Mutating an antibody Fv against Cag_1992

The target was the UPF0102 protein Cag_1992 from Chlorobium chlorochromatii.

Target sequence: MNPPNSTCELGRQGEALAATYLQNEGYQILERNYRFRHNEIDLIALDGSTLCFVEVKARLSNKAGSPLDAVTVAKQREIIRAAQAYLTFSGQECDCRFDVIGVNVHAMHEARISSFTIEHIKDAFWVEQ

Starting Fv, numbered sequentially along each chain: VH: QVQLVQSGAEVKKPGASVKVSCKASGYTFNSFAINWMRQAPGQGLEWMGWIILHNGEATYADKFQGRVTFTLDTSISTAYMELSRLRSDDTAVYYCARYARDEEDPSLINMIWGQGTLVTVSS VL: DVVMTQSPLSLPVTLGQPASISCRSSQSLLKSNGFNALHWYLQKPGQSPQLLIYLASYRASGVPDRFSGSGSGTDFTLKISRVEAEDVGVYYCMQNVQKPFTFGQGTKLEIK

Modelled complex:
């Protein structure tokens, strides 16, 4: 067994896999790890004309439940805040969507994810909270 | 190390057109628009419009609508501004600019400006 | 168009003293998302403009903490706590709430 990965390293690999998944689904990746102050969005991508703000949750496969359950209300507010800042700078005037991608990790090989499944929850949350 | 490098100064006669280039050197970020501004000698800044990098959609200030065209050549990371039917009051320094995240601390915002292109319109 | 009015237009300051520049807009710059879309730029002599403050109060990368921005809605202020020689130039406020985006007339800061 390789040395334990940090939560940061597992997240980083999960984000890369999520980005590849979105690209294979025809999305255009615009930003990775966008930050506004202390708020962060893992991925910003276009699904056609729809601008998607994506939170990625990579987890070991023994988890129950939806990856949305791992995105707290506080985290949702952080993502929304960063998205609002992004929109102010980008000049984009398109429909927006907040998504969650779960990367369910089934196996690791030499500290890298070697087997996984993707759960993509479109429109996972919205601004009115 | 991201920079915007503009084409050189131009002297034009009234009625002509000018095309100013703005080349991104270093990494190109696709998420922010390229803004175009101008500054007449001794005067303030004026926003001319912008072009969105990922889809090439341009927006023009009403004052310039019908005389200005923004375009992109993404294969060489270059934006263009073409202003037609030039008048003497179009004499100005023309700037391209875009917002960018700071390279050393991506949580910080910066704005990258080209060095400016002087366009002189005289008969 | 949103009119941006700066005051004063000329600002002579003694080195080491504070400076304050006012910017007033003809319409509110407070967006429904809670941000004031008001930005401050400095153009030093012979240079391109540079971003100082964005969204009314956040310092851009590399901007010293002696610069601060405040205000909301239609009234905004840029403050320099202790003016240094490198602060000489023309200061512009700019709004990007409503197209066309517009700049104030500029405030020329000089050392007297």
């Amino acid at each position: 067994m390789n040395p334990p990965n940090s939560t940061c390293e597992l997240g980083r690999q999960g984000e890369a896999l999520a980005a590849t998944y979105l690209q294979n689904e025809g999305y255009q990746i615009l930003e990775r790890n966008y930050r506004f102050r202390h708020n962060e969005i893992d991925l910003i991508a276009l699904d056609g004309s729809t601008l998607c703000f994506v939170e990625v949750k990579a987890r070991l496969s023994n988890k129950a439940g939806s990856p949305l359950d791992a995105v707290t209300v506080a985290k949702q507010r952080e993502i929304i805040r960063a998205a609002q800042a992004y929109l102010t700078f980008s000049g984009q005037e398109c429909d927006c969507r907040f998504d969650v991608i779960g990367v369910n990790v089934h196996a690791m090989h030499e500290a890298r994810i070697s087997s996984f499944t993707i759960e993509h929850i479109k429109d996972a949350f919205w601004v009115e909270q | 190390q991201v920079q915007l490098v503009q084409s050189g100064a131009e002297v034009k006669k009234p009625g002509a057109s000018v095309k100013v280039s703005c080349k991104a050197s270093g990494y190109t970020f696709n998420s922010f628009a390229i803004n175009w501004m101008r500054q007449a000698p001794g005067q303030g800044l004026e926003w001319m419009g912008w072009i969105i990098l990922h889809n090439g959609e341009a927006t023009y200030a009403d004052k310039f609508q019908g005389r200005v065209t923004f375009t992109l050549d993404t294969s060489i990371s270059t934006a263009y501004m073409e202003l037609s039917r030039l008048r003497s009051d179009d004499t100005a320094v023309y700037y391209c600019a875009r917002y960018a995240r700071d390279e050393e601390d991506p949580s910080l915002i910066n704005m990258i400006w080209g060095q400016g292109t002087l366009v002189t319109v005289s008969s | 168009d949103v009119v941006m009015t700066q005051s004063p237009l000329s600002l002579p300051v003694t080195l080491g003293q504070p400076a304050s520049i006012s910017c007033r807009s003809s319409q509110s710059l407070l967006k429904s998302n809670g941000f004031n879309a008001l930005h401050w730029y400095l153009q030093k002599p012979g240079q391109s403009p540079q971003l100082l403050i964005y969204l009314a109060s956040y310092r851009a990368s590399g901007v010293p903490d002696r610069f601060s921005g405040s205000g909301s809605g239609t009234d905004f202020t840029l403050k320099i706590s202790r003016v240094e020689a490198e602060d000489v130039g023309v200061y512009y406020c700019m709004q990007n709430v409503q197209k066309p985006f517009t700049f104030g007339q500029g405030t020329k800061l000089e050392i007297k």

Every structure, and every judgment that a mutation strengthened, weakened or preserved binding, was computed rather than measured.

The variant with heavy S107Y and light N96H probably bound worse than the starting design, by prediction. The tyrosine extended the serine's contact with target R35 to F36 and R37. The histidine lay against target T88 but lacked the asparagine's hydrogen bond to its backbone, a loss the added packing may not have repaid.

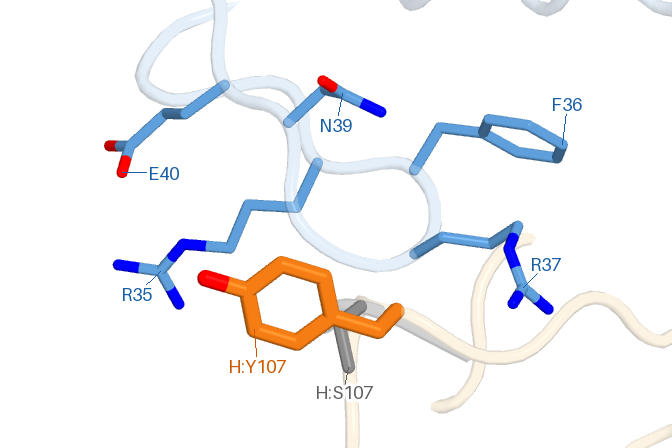
Heavy S107Y near target R35, F36 and R37, with the old side chain gray, the new one orange and target residues blue. Here and below, any dashes link polar atoms that lie close in one sampled model; the text follows the consensus of the predictions, so the two can differ.

Light N33H with light A37Y was scored as detrimental to predicted binding. The histidine reached beyond target Q84 to I80 and V127, and the tyrosine hydrogen-bonded to target T88, which alanine had only grazed. However, the Fv shifted and several heavy-chain contacts lapsed, suggesting that the larger residues were accommodated at a cost elsewhere.

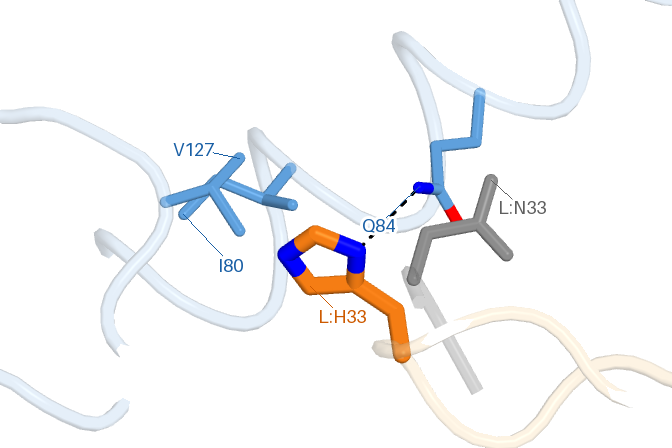
Light N33H near target I80, Q84 and V127, with the old binder superimposed on the new pose.

With heavy I52L and heavy N110K, the modelled interaction was essentially unaffected. The leucine settled against target G91, which its isomer had merely brushed, while neither residue at heavy position 110 held a lasting contact. The starting design remained the incumbent.

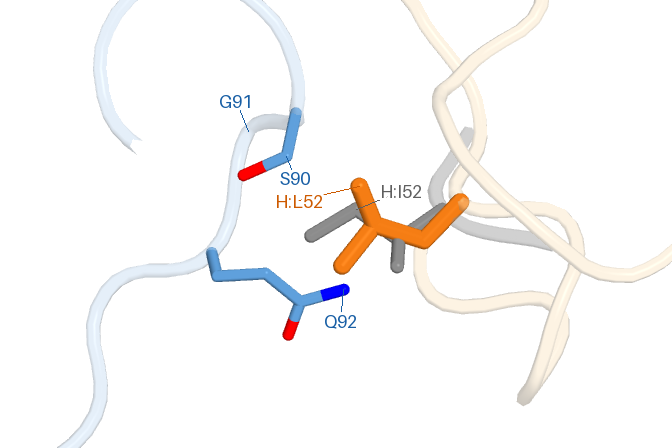
Heavy I52L near target S90, G91 and Q92.

According to the prediction, light Y54V and light L55Q made the binder far worse at holding the target. Both original side chains had covered target F36 and F89. The variant could not be placed reliably, so its contacts were unknown, but a short valine and a polar glutamine plausibly made poor partners for those phenyl rings.

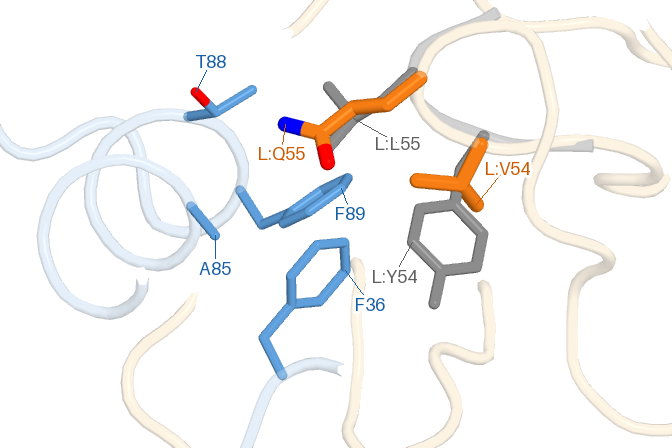
Light Y54V and L55Q with target F36, A85, T88 and F89.

With heavy A33P included, the binder was expected to outbind the incumbent. In the first heavy-chain loop, alanine had scarcely reached target S90, whereas proline rested against it. Its ring may have filled a small gap while restraining the loop's backbone. This variant became the incumbent.

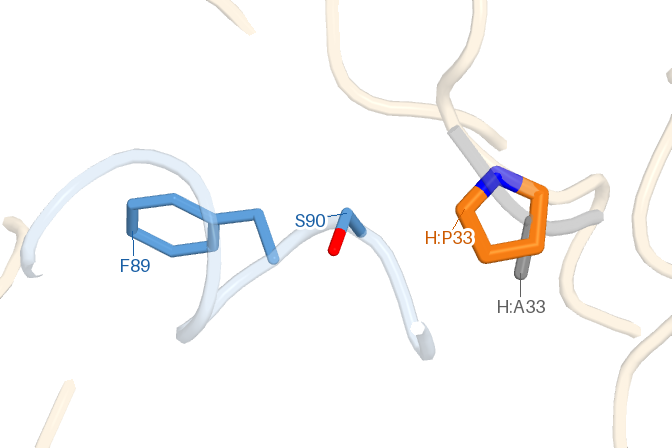
Heavy A33P near target F89 and S90.

Introduced into the incumbent, light Y58N produced a loss in computed binding. The tyrosine had lain against target F36 and R37, while the asparagine offered only a hydrogen bond to the arginine. A broad aromatic face apparently suited this site better than a small polar group.

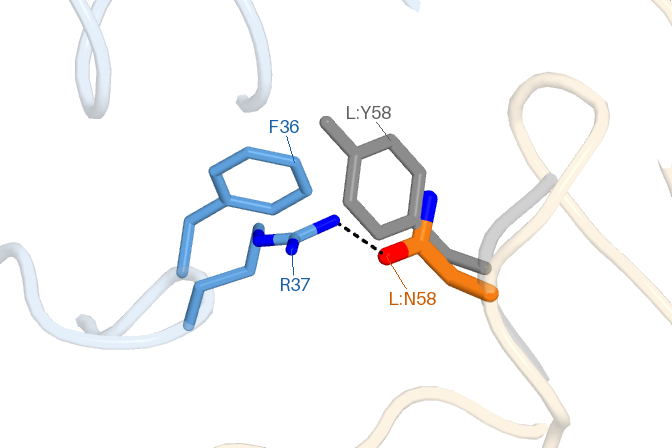
Light Y58N near target F36 and R37.

The heavy W50H variant was predicted to bind about as well as the incumbent, and was not retained. The smaller ring nearly lost touch with target G91, while heavy F29 picked up target Q28 and L30. Either the tryptophan contact mattered little or the new packing offset its loss.

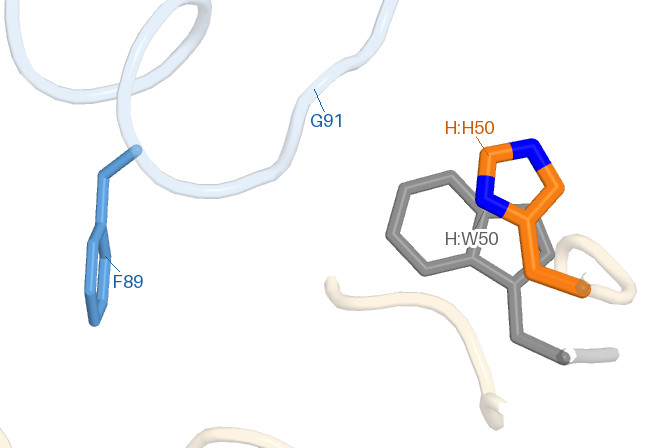
Heavy W50H near target F89 and G91.

For heavy A100G with light V97L, the computed effect was inconsequential, and the incumbent stood. Neither position engaged the target steadily, before or after. Elsewhere, light K31 gained a hydrogen bond to target T88 and heavy R101 lost its salt bridge to target E31, changes that may have balanced.

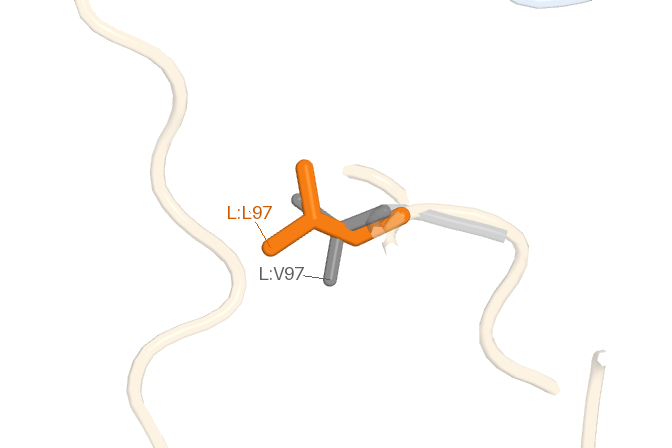
Light V97L, with no target residue near enough to draw.

When heavy A100G was paired with heavy N110K, the modelled interaction benefited. Both lay in the third heavy-chain loop and still made no lasting target contact, but neighboring heavy Y99 gained packing with target S90 and a hydrogen bond to the backbone of target F89. The effect was probably indirect, through loop shape. Each mutation had earlier appeared in a neutral pair, and neither could be credited alone. Both were carried forward.

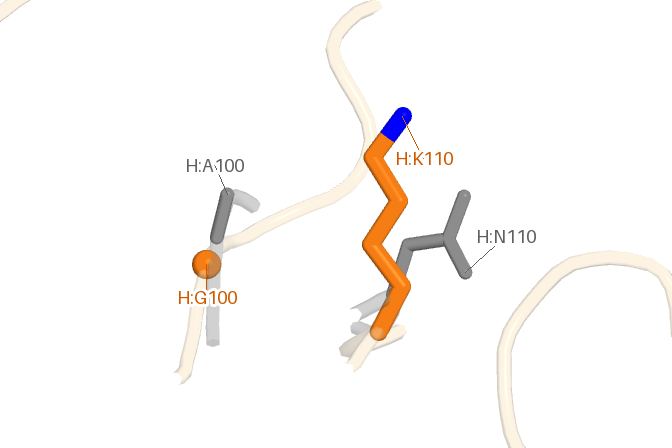
Heavy A100G and N110K, with no target residue near enough to draw.

Light Y58W and light N96S, according to the prediction, left the binder far worse at holding the target. The tryptophan kept the tyrosine's contact with target R37 but not F36. The shorter serine gave up the asparagine's hydrogen bonds to the backbone of target T88 and F89, and the Fv moved. Loosening two anchors at once may explain the size of the loss.

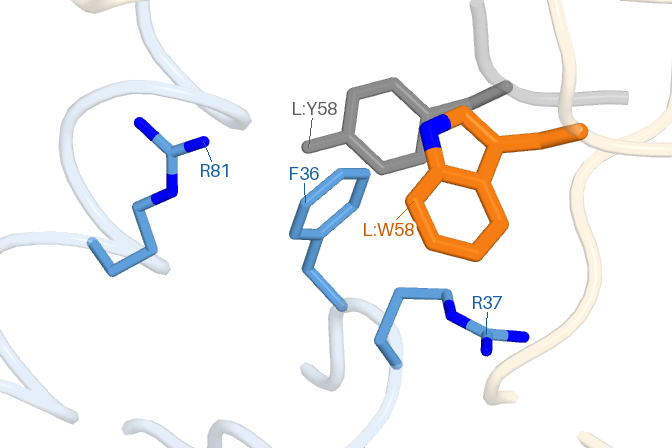
Light Y58W near target F36, R37 and R81.

Carrying heavy P106Y and light A37Y, the binder was expected to fall far short of the incumbent. The heavy-chain tyrosine only skimmed target R35, where proline had made no steady contact, and the light-chain tyrosine pressed on target T88. The pose changed, and heavy Y99 lost its hydrogen bond to target F89. Both variants containing light A37Y had shifted, hinting at crowding, although removing the proline could also have loosened its loop.

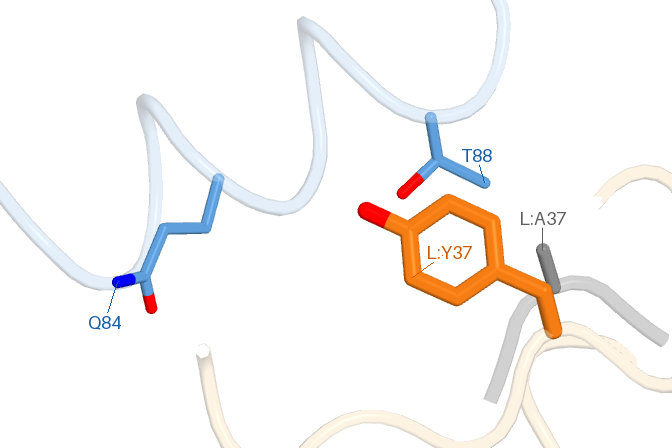
Light A37Y near target Q84 and T88.

Introduced together, heavy Y99F and heavy I109K produced a gain in computed binding. Their own contacts did not explain it: phenylalanine, lacking the hydroxyl, lost the hydrogen bond to target F89 and most of the packing, and lysine abandoned isoleucine's contact with that same residue. The benefit may have arisen around target Y34, which gained packing from heavy F32 and a hydrogen bond from the backbone of heavy G100. This variant became the incumbent.

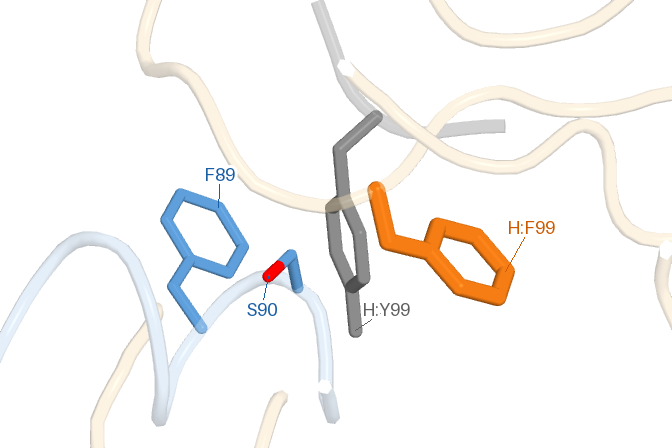
Heavy Y99F near target F89 and S90.

The variant with light L55I and light N96T was predicted to bind slightly worse. Isoleucine preserved the leucine's contacts with target F36, A85 and F89 but missed T88. Threonine still bonded to the target backbone at T88, though no longer at F89. Keeping most of the original chemistry probably limited the penalty.

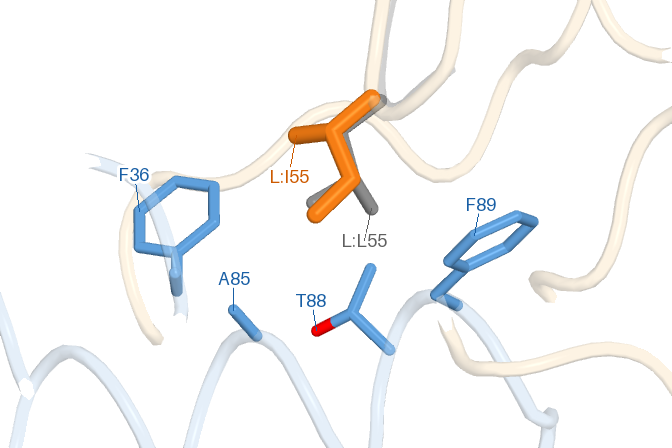
Light L55I near target F36, A85, T88 and F89.

Light K31H with light F35W was judged detrimental to modelled binding. Histidine stayed against target T88 but forfeited the lysine's salt bridge to target E93, as might be expected of a mostly uncharged ring. Tryptophan added a hydrogen bond to target Q84 but lost the phenylalanine's contact with target A85. Either loss could have been responsible.

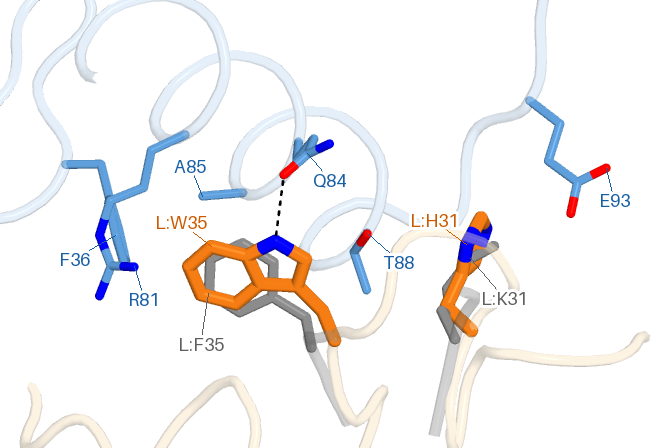
Light K31H and F35W near target F36, Q84, A85, T88 and E93.

With light H39F and light Y54W, the predicted interaction was about the same, and neither was kept. The phenylalanine met target F89 as histidine had, and the tryptophan covered target F36 and F89 as tyrosine had. Light L55 lost contact with both target rings, so the extra bulk may simply have redistributed the packing.

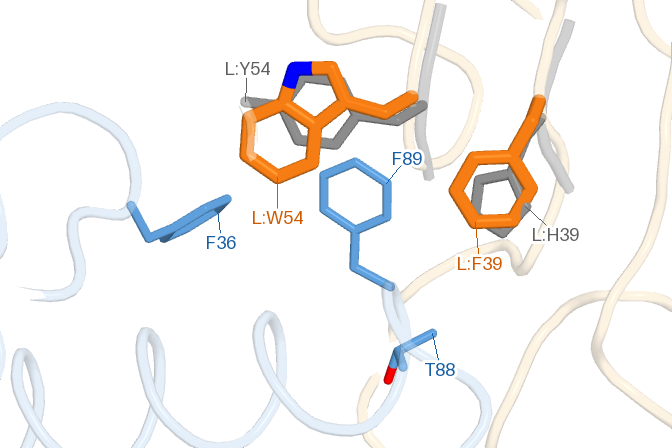
Light H39F and Y54W near target F36, T88 and F89.

By prediction, heavy N30L made the binder no better or worse at holding the target. Both side chains only skirted the strand around target L30, so the added hydrophobic surface presumably had little to bury itself against. The incumbent stayed.

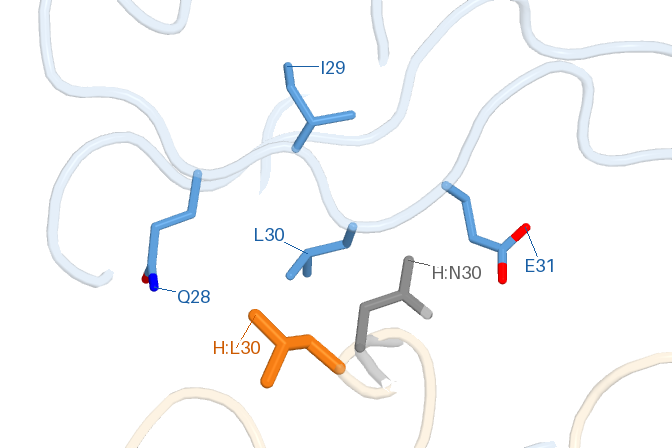
Heavy N30L near target Q28, I29, L30 and E31.

With light N33Y and light F35I in place, the binder was expected to underperform the incumbent. The tyrosine spread onto target I80, R81 and V127 but lost the asparagine's hydrogen bond to target T88. Isoleucine no longer reached target F36 or R81 as phenylalanine had, and heavy F32 and R101 parted from target Y34. New peripheral packing seemingly could not replace those contacts.

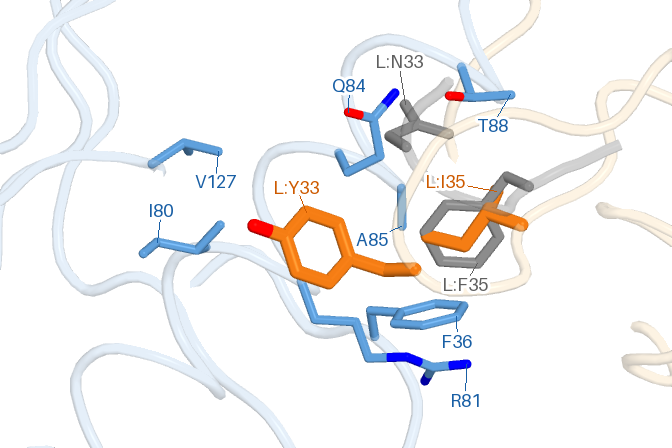
Light N33Y and F35I near target F36, I80, R81, T88 and V127.

The best design overall carried heavy A33P, Y99F, A100G, I109K and N110K with an unchanged light chain, and was predicted to bind far better than the starting Fv.

Its sequence was: VH: QVQLVQSGAEVKKPGASVKVSCKASGYTFNSFPINWMRQAPGQGLEWMGWIILHNGEATYADKFQGRVTFTLDTSISTAYMELSRLRSDDTAVYYCARFGRDEEDPSLKKMIWGQGTLVTVSS VL: DVVMTQSPLSLPVTLGQPASISCRSSQSLLKSNGFNALHWYLQKPGQSPQLLIYLASYRASGVPDRFSGSGSGTDFTLKISRVEAEDVGVYYCMQNVQKPFTFGQGTKLEIK

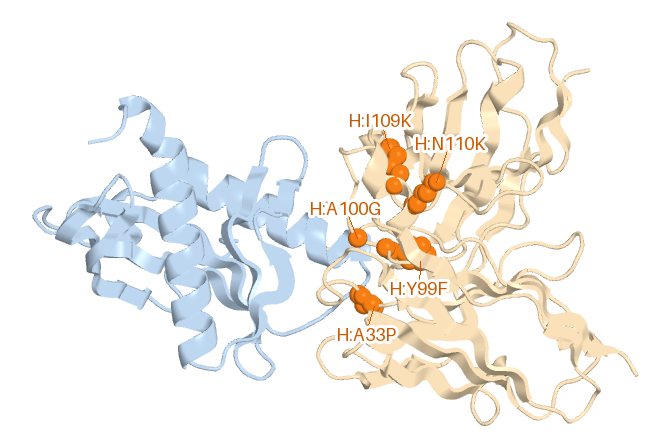
The final complex, with the target pale blue, the binder pale orange and the mutated side chains as orange spheres.

The predictions favored aromatic and hydrophobic cover for target F36 and F89, supplied mainly by light F35, Y54, L55 and Y58. Other aromatic rings were tolerated at light positions 39 and 54. Around this core they favored well-placed polar groups: light N96 for the backbone of target T88 and F89, light N33 for target T88, and salt bridges from light K31 to target E93, heavy R101 to target E31 and heavy E104 to target R35. In the heavy chain they preferred proline at 33 and a third loop combining F99, G100, K109 and K110, apparently more for how the chain settled against the target, notably at Y34, than for that quartet's side-chain contacts.

They disfavored variants that put smaller or polar residues over the two target phenylalanines, replaced light N96 or K31, or added bulk at light positions 33 and 37. Most of those mutations came in pairs, leaving individual blame uncertain, but extra contacts at a mutated residue repeatedly failed to improve predicted binding when established ones were lost.